Nanobody design against a bacterial nitrogen regulatory protein

Target sequence: MPVTDLVTPHAVIPALKVVGKKQALQELAEKAAELTGQNERAVLEVLMQRERLGSTAVGNGIAIPHGKLPKLDKLFGLFARLGRPIDFEALDNQPVDLVFLLLAPEGAGADHLKALARVARLLREPAVAKKLRESEDAEALYAVLTAPAA

Starting nanobody, numbered sequentially along its chain: QVQLVESGGGSVQAGGSLRLSCAASGNIFRLFVFGWFRQAPGKEREGVAALNRLFAEKYYADSVKGRFTVSLDNAKNTVYLQMNSLKPEDTALYYCAAAEEVIDDGVLDASEYDYWGQGTQVTVSA

Here is the predicted structure of the unmutated complex.
């Protein structure tokens, strides 16, 4: 199960309404803070710090914003489908409509990198991205994210 | 198609500096890891430096730490290797490589890379 250990049904947003990259990160940080008990400003800060090093877009309308937090106990994933695609400064110049936020404990080390790699591999599969874009609601999105590999 | 073209090689005396460039073109949005490798005559190809674009992390072989710096210019789709304090043992054919896989271990292992340039010669004289 590629990402079942990272995301829960409550951490899936089927239609996030935002108009730009900064607002998207702000909304995601707010939701992640709510679900993890973390400080919202701290979450946003680590996401923005990572984006300043270069876009976390991985192409084909997909982005994986991520960061490490000192007070987080375990890896945390949050998936959002955007109501409209936004400019995420992607190298392929495609606007982003699928976002998977990943937060890790500061001491996660290799586990953080392995989780990022699993998420990237999953979302870059065209069949998976198509199903995510065609899903009706949060329950359907969650089922696609957690489906066994075919 | 992905194409990698190295440039910036040449001859320099020990203690000198060179900057290698690797221009990437084609369907490059799939490339998450860029690496520099080198092969001296009679030796195995070895990893020198690498950059993981998704994780924003840089990796260096022990033999070049503190002397070489890898960087990426996203606007130009160009990877650089700044080589300072060059030594005769740095003499080699230098290759740029790129990988589609999001490599999290063995980043300086040539077998992890999908695309390769033709190489640029660096010669360091005593």
């Amino acid at each position: 199960m590629p990402v079942t250990d990272l995301v829960t049904p409550h951490a899936v947003i089927p239609a996030l309404k935002v108009v730009g990259k900064k607002q998207a990160l702000q909304e995601l940080a707010e939701k992640a803070a709510e679900l993890t008990g973390q400080n919202e400003r701290a979450v946003l800060e680590v996401l923005m710090q990572r984006e300043r090093l270069g876009s976390t877009a991985v192409g084909n309308g997909i982005a994986i914003p991520h960061g490490k937090l000192p007070k987080l106990d375990k890896l945390f994933g949050l998936f959002a489908r955007l109501g409209r695609p936004i400019d995420f400064e992607a190298l392929d110049n495609q606007p982003v409509d699928l976002v998977f936020l990943l937060l890790a404990p500061e001491g996660a080390g290799a586990d953080h990198l392995k989780a990022l790699a699993r998420v990237a591999r999953l979302l870059r599969e065209p069949a998976v991205a198509k199903k995510l874009r065609e899903s009706e609601d949060a329950e359907a999105l969650y089922a696609v994210l957690t489906a066994p590999a075919a | 198609q992905v194409q990698l073209v190295e440039s910036g090689g040449g001859s320099v005396q020990a203690g000198g500096s060179l900057r290698l460039s690797c221009a990437a073109s084609g369907n490059i949005f799939r490339l998450f890891v860029f690496g520099w490798f080198r092969q001296a005559p009679g030796k195995e190809r070895e990893g020198v430096a690498a950059l993981n674009r998704l994780f924003a992390e840089k990796y260096y072989a022990d033999s070049v730490k503190g002397r070489f710096t890898v960087s990426l210019d996203n606007a130009k789709n160009t990877v650089y290797l700044q080589m300072n304090s060059l030594k005769p043992e740095d003499t080699a054919l230098y290759y740029c490589a790129a990988a589609e896989e999001v490599i999290d271990d063995g980043v300086l292992d040539a077998s992890e890379y999908d695309y390769w340039g033709q190489g640029t010669q660096v010669t360091v004289s005593a």

All structures and binding changes here were computed rather than measured, and each comparison reflects how a structure prediction model scored the interface.

1. The first variant combined R53D in CDR2 with V102E in CDR3. In the starting design, Arg53 made a backbone hydrogen bond to target Arg50 and lay against target Leu91, while Val102 rested on target Ala117, in a helix. Predicted binding was greatly reduced, and the starting design remained the parent. The model could not place the variant with confidence, so its contacts were unknown. Burying a carboxylate against alanine would be costly, but either mutation could have been responsible.

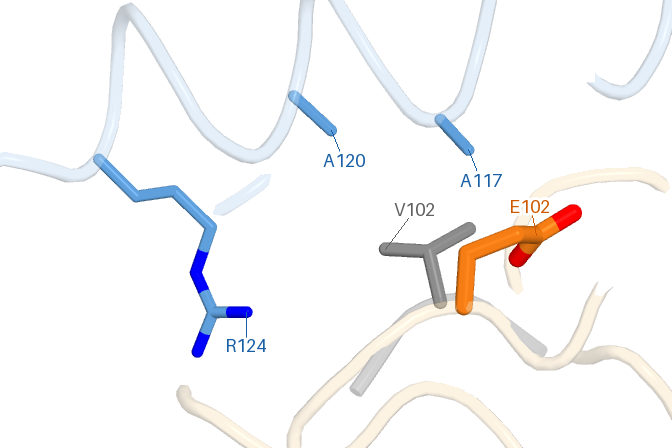
V102E is shown on the parent's pose near target Ala117, Ala120 and Arg124, with the old side chain gray, the new one orange and the target's residues blue. Only one of the repeated predictions is pictured each time, with dashes for its possible hydrogen bonds; the discussion ignores those that don't recur across predictions.

2. N52H changed a CDR2 residue that had no consistent contact with the target. The variant scored above the parent and replaced it. His52 made no consistent contact either, and binder Arg53 and Asn74 both moved off target Leu91. These contacts did not explain the gain, although an indirect effect on the shape of CDR2 was possible.

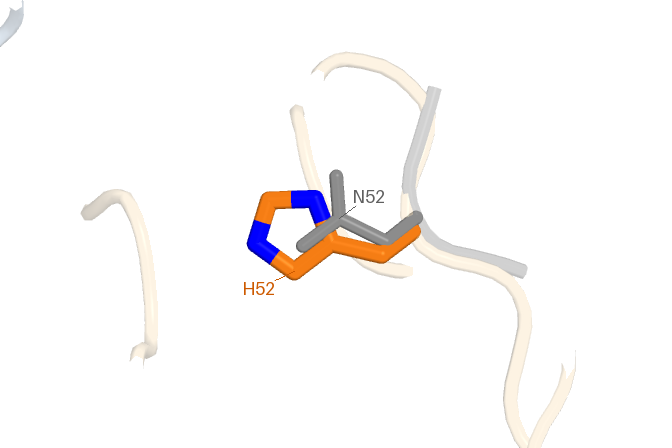
N52H is shown with no target residue close enough to be drawn.

3. A56S added a hydroxyl to a CDR2 alanine that sat against Arg50 and Leu53 on a target helix. The result was inferior by the score, and the mutation was dropped. Ser56 kept the contact with Leu53 but lost Arg50, while binder Arg53 returned to target Leu91. A small nonpolar group probably suited this spot better, since a hydroxyl gives up water on burial and needs a hydrogen-bonding partner in return.

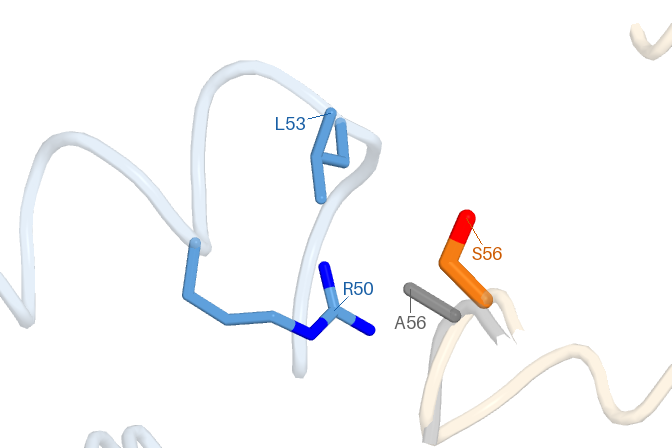
A56S is shown beside target Arg50 and Leu53.

4. A56D and V102W were made together, replacing the alanine against target Arg50 and Leu53 and the valine on target Ala117. The pair scored far below the parent and was discarded. Asp56 only grazed Leu53, and binder Arg53 lost its backbone hydrogen bond to Arg50. Trp102 spread over target Ala117, Ala120 and Arg121, and CDR2 gained contacts, including a salt bridge from Glu57 to target Lys68. Added contacts therefore did not guarantee better predicted binding. A charge at position 56 was a plausible cause, given the serine result, but the bulk of tryptophan could also have mattered.

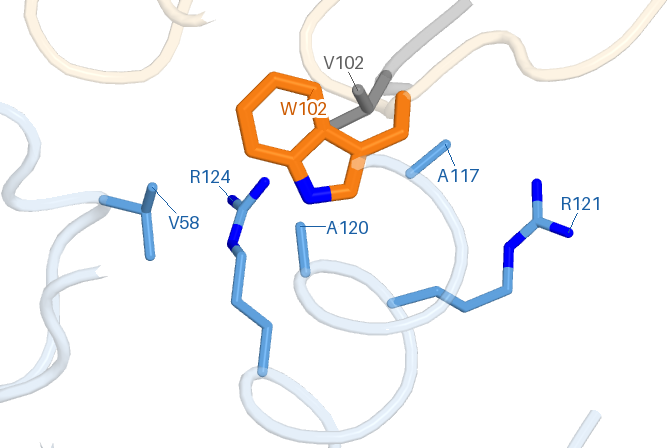
V102W is shown with target Val58, Ala117, Ala120, Arg121 and Arg124.

5. In CDR1, F29K and R30W were introduced as a pair. Phe29 had leaned on Asp92 in a target loop, and Arg30 had been close to the like charge of target Arg124. Predicted binding fell sharply, and the parent was kept. No reliable pose emerged. On paper, the pair offered Asp92 an opposite charge and removed a repulsion. Losing the phenyl ring or accommodating tryptophan may have cost more, though the two effects could not be separated.

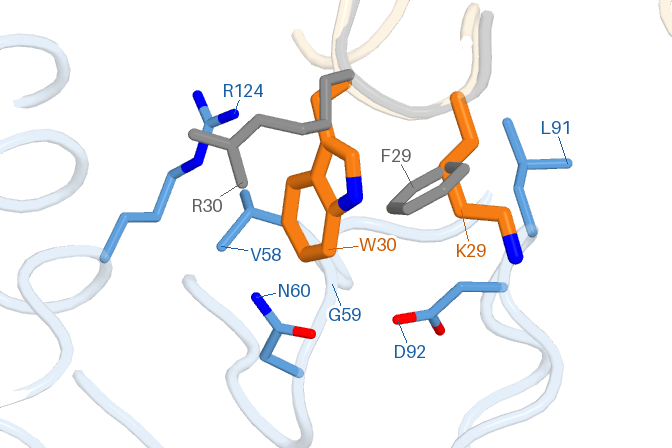
R30W and F29K are laid onto the parent's pose near target Val58, Leu91, Asp92 and Arg124.

6. F55A removed a CDR2 ring that lay against Leu113 and Leu116 on a target helix. Predicted binding improved, and this variant became the parent, now carrying N52H and F55A. Ala55 only brushed those leucines and target Arg50 and His66. Elsewhere, binder His52 reached target Leu113, Glu57 formed a salt bridge with target Lys68, and Val102 extended to target Ala120. Although phenylalanine generally pairs well with leucine, here the ring may have kept neighboring residues from settling against the target.

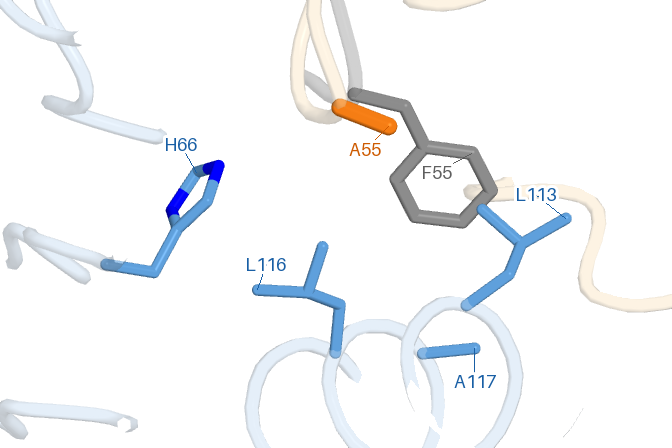
F55A is shown with target His66, Leu113, Leu116 and Ala117.

7. D104T neutralized a CDR3 aspartate that touched target Lys114 and Ala117 and formed a salt bridge with target Arg121. Predicted binding was essentially unchanged, so the parent stood. Thr104 lay against target Leu113 and Lys114, and binder Val102 traded target Ala120 for Leu113. The salt bridge was apparently dispensable, perhaps because exposed ion pairs contribute little in water or because the new nonpolar contacts compensated.

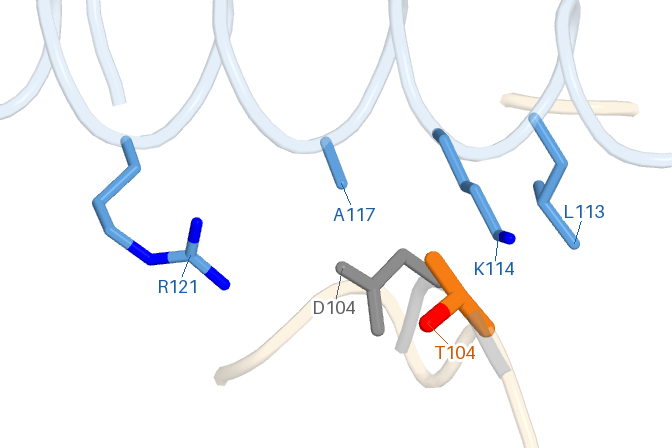
D104T is shown with target Leu113, Lys114, Ala117 and Arg121.

8. The next variant paired I103L with D104T. Ile103 had only skimmed target Leu113, while Asp104 had contacted target Lys114, Ala117 and Arg121. The variant scored about level with the parent and was not adopted. Leu103 touched Leu113 just as lightly, and Thr104 sat on Leu113 and Lys114 as before. Since D104T alone had also been neutral, exchanging these hydrophobic isomers seemed to matter little in this setting.

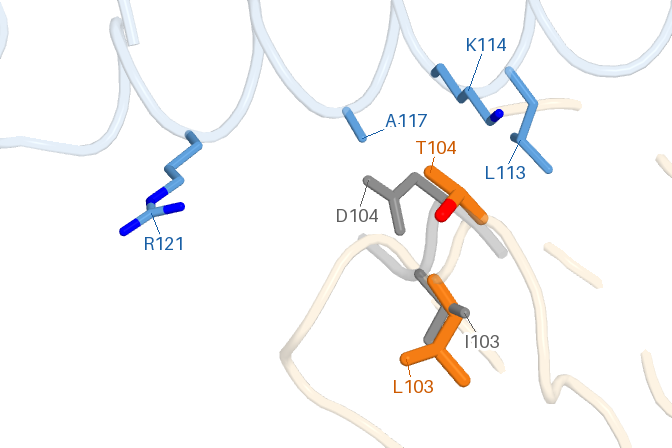
D104T and I103L are shown with target Leu113, Lys114, Ala117 and Arg121.

9. V102I was combined with D104T, lengthening the valine on target Ala117 and Ala120 and replacing the aspartate paired with target Arg121. By the score, the variant was neither superior nor inferior, and the parent was retained. Ile102 kept Ala117, lost Ala120 and made a backbone hydrogen bond to Arg121, while Thr104 again met target Leu113 and Lys114. The helix surface appeared to accept an extra carbon without rewarding it.

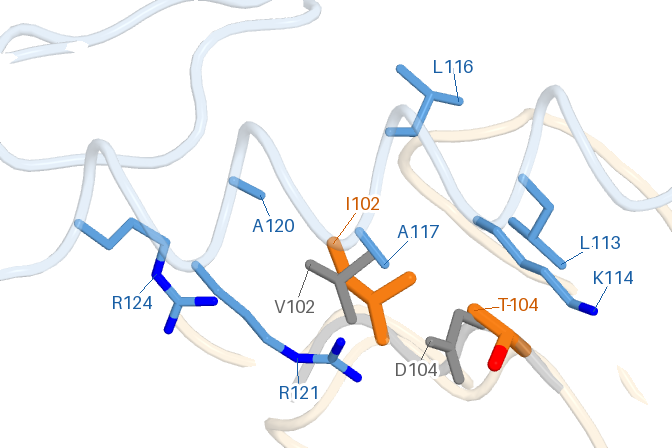
V102I and D104T are shown along the target helix, including Leu113, Lys114, Ala117, Ala120 and Arg121.

10. K58T in CDR2 was made together with I103L. Binder Lys58 had no persistent target contact, and Ile103 lightly touched target Leu113. This variant was superior by the score and became the parent, with both mutations carried forward. Thr58 also stayed clear of the target, while Leu103 grazed target Leu113 and Arg121. Framework Asn74 gained a hydrogen bond to the backbone of target Leu53, binder Arg30 moved away from target Arg124, and binder Leu54 stopped packing on target His66. The new bond and the eased repulsion may have helped. The neutral result of variant 8 hinted at a role for K58T, but that mutation was never tested alone.

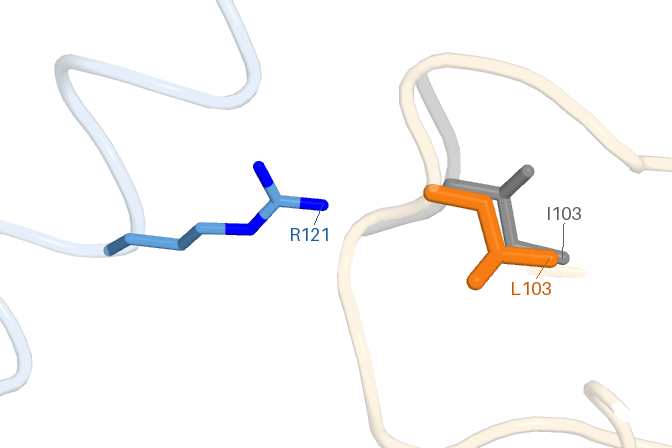
I103L is shown beside target Arg121.

11. V102I was then tested by itself. In the current parent, Val102 covered target Ala117 and Ala120 and made a backbone hydrogen bond to target Arg121. There was no appreciable change in predicted binding, and valine was kept. Ile102 preserved the hydrogen bond and the Ala117 contact but exchanged Ala120 for target Arg124. As in variant 9, the two branched nonpolar residues seemed interchangeable here.

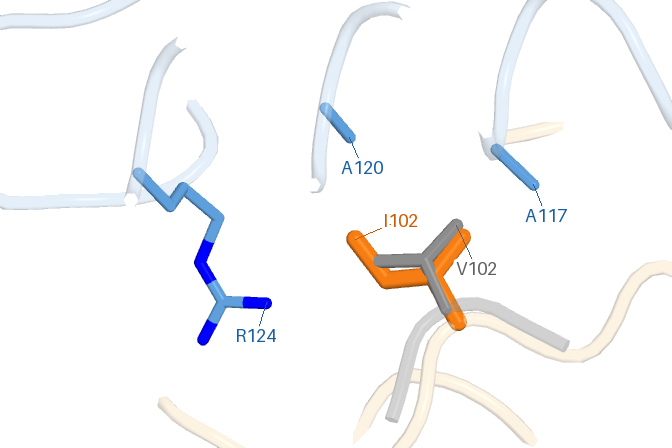
V102I is shown with target Ala117, Ala120 and Arg124.

12. L54F and Y59A both altered CDR2. Leu54 nestled against target Thr56, Val58 and Leu116 and made backbone hydrogen bonds to target Arg50 and His66, whereas Tyr59 only brushed target Leu113. The variant was far inferior by the score and was set aside. Phe54 kept the leucine's contacts and added packing on target Ile64 and His66, while Ala59 had no lasting contact. Binder Val102 lost its hydrogen bond to target Arg121, and binder Arg30 again approached target Arg124. The larger ring may have shifted the binder, or removing the tyrosine may have deprived the loop of support.

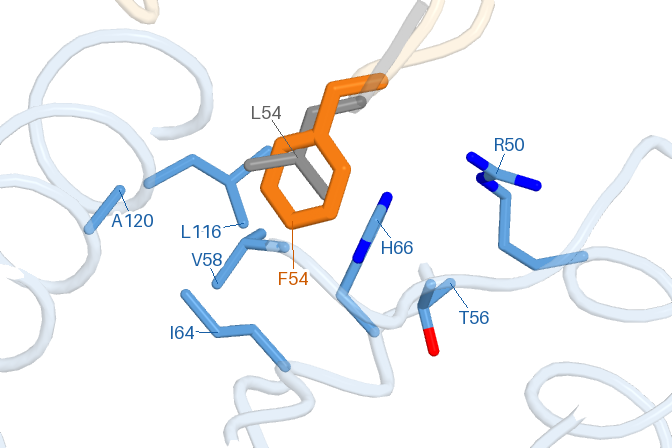
L54F is shown among target Arg50, Thr56, Val58, Ile64, His66 and Leu116.

13. L103D placed a charge where the CDR3 leucine had made glancing contact with target Leu113 and Arg121. Predicted binding dropped steeply, leaving the parent in place. Asp103 did not engage the target, its neighbor Val102 came off target Ala117 and Ala120, and Asn74 lost its bond to target Leu53. Binder Arg30 moved against target Arg124, gaining a backbone hydrogen bond but bringing like charges together. Because isoleucine and leucine had both been tolerated, a hydrophobic residue at 103 probably helped hold CDR3 in shape despite touching so little of the target.

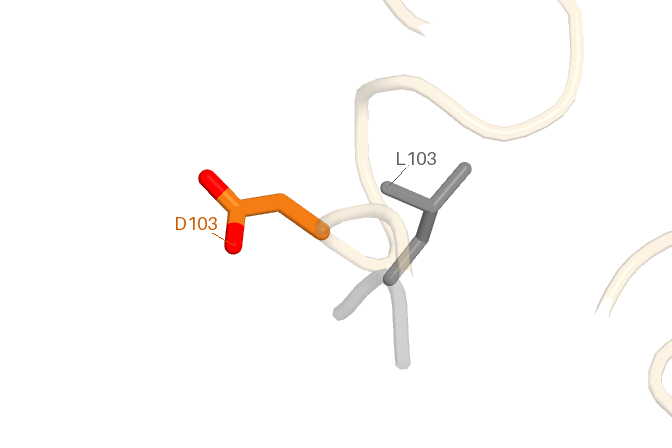
L103D is shown with the parent laid onto the variant's pose and no target residue near enough to be drawn.

14. L54Y changed only the leucine that lay against target Thr56, Val58 and Leu116. The variant scored far below the parent and was not kept. Tyr54 retained the backbone hydrogen bonds to target Arg50 and His66, but of the leucine's packing partners only Val58 remained. Binder Phe32 slid from target Val58 and Arg124 to Ala120, and Asn74 lost its bond to target Leu53. Together with variant 12, this suggested a site that fitted leucine and could not take an aromatic ring without disturbing other parts of the interface.

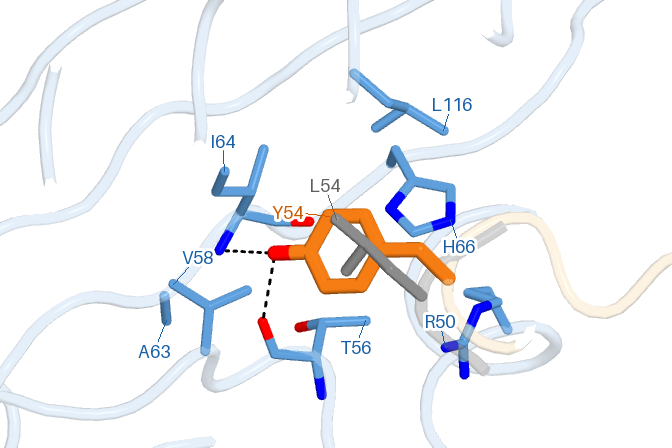
L54Y is shown among target Arg50, Thr56, Val58, Ile64, His66 and Leu116.

15. A56I and D104A were combined. Ala56 had sat against target Arg50 and Leu53, and Asp104 had touched target Lys114 and Ala117 while pairing with Arg121. A large reduction in predicted binding followed, and the parent was retained. Ile56 kept the alanine's partners, but Ala104 touched only target Ala110. Binder Val102 lost target Ala120 and its hydrogen bond to Arg121, and Asn74 lost its bond to target Leu53. Since threonine had been tolerated at 104, loss of charge alone was an unlikely explanation. Crowding at 56, too small a side chain at 104, or both could have been the cause.

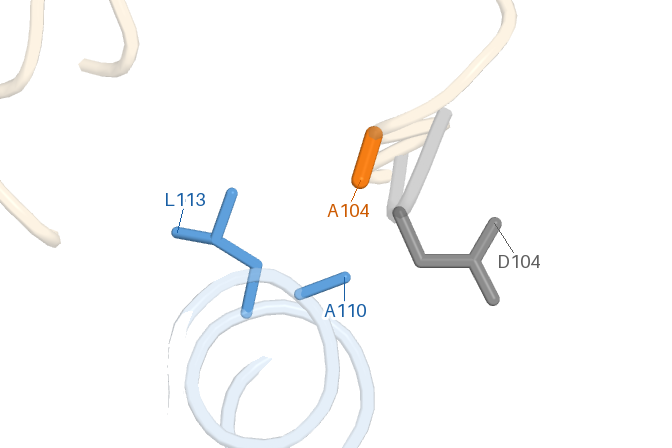
D104A is shown near target Ala110 and Leu113, with the parent laid onto the variant's pose.

The best design was variant 10, carrying N52H, F55A, K58T and I103L. It scored far above the starting nanobody, and its interface was predicted with confidence.

Final sequence: QVQLVESGGGSVQAGGSLRLSCAASGNIFRLFVFGWFRQAPGKEREGVAALHRLAAETYYADSVKGRFTVSLDNAKNTVYLQMNSLKPEDTALYYCAAAEEVLDDGVLDASEYDYWGQGTQVTVSA

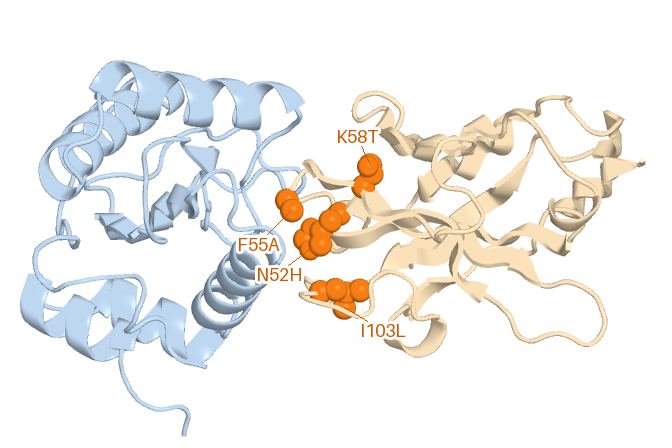
The final complex is shown with the target pale blue, the binder pale orange and the side chains that differ from the start as orange spheres.

The predictions favored a binder with compact side chains at the center of the interface. In CDR2, Leu54 fitted against target Thr56, Val58 and Leu116, with backbone hydrogen bonds to Arg50 and His66. Alanine was preferred to phenylalanine at 55 and to serine at 56, where it met target Arg50 and Leu53. Histidine was preferred to asparagine at 52 and ended up against target Leu113. In CDR3, valine or isoleucine suited position 102 on target Ala117, and leucine or isoleucine suited 103.

Around this center, binder Phe29 covered target Leu91 and Asp92, Phe32 covered target Val58 and Arg124, and Asn74 bonded to the backbone of target Leu53. Acidic residues met the target's basic ones, Glu57 pairing with Lys68 and both Glu101 and Asp104 with Arg121, although threonine scored about as well at 104.

The clearest changes to avoid, by the score, were tyrosine at 54 and aspartate at 103. Phenylalanine at 54, aspartate or isoleucine at 56, glutamate or tryptophan at 102, and replacement of Phe29 were also suspect, but these were seen only alongside other mutations.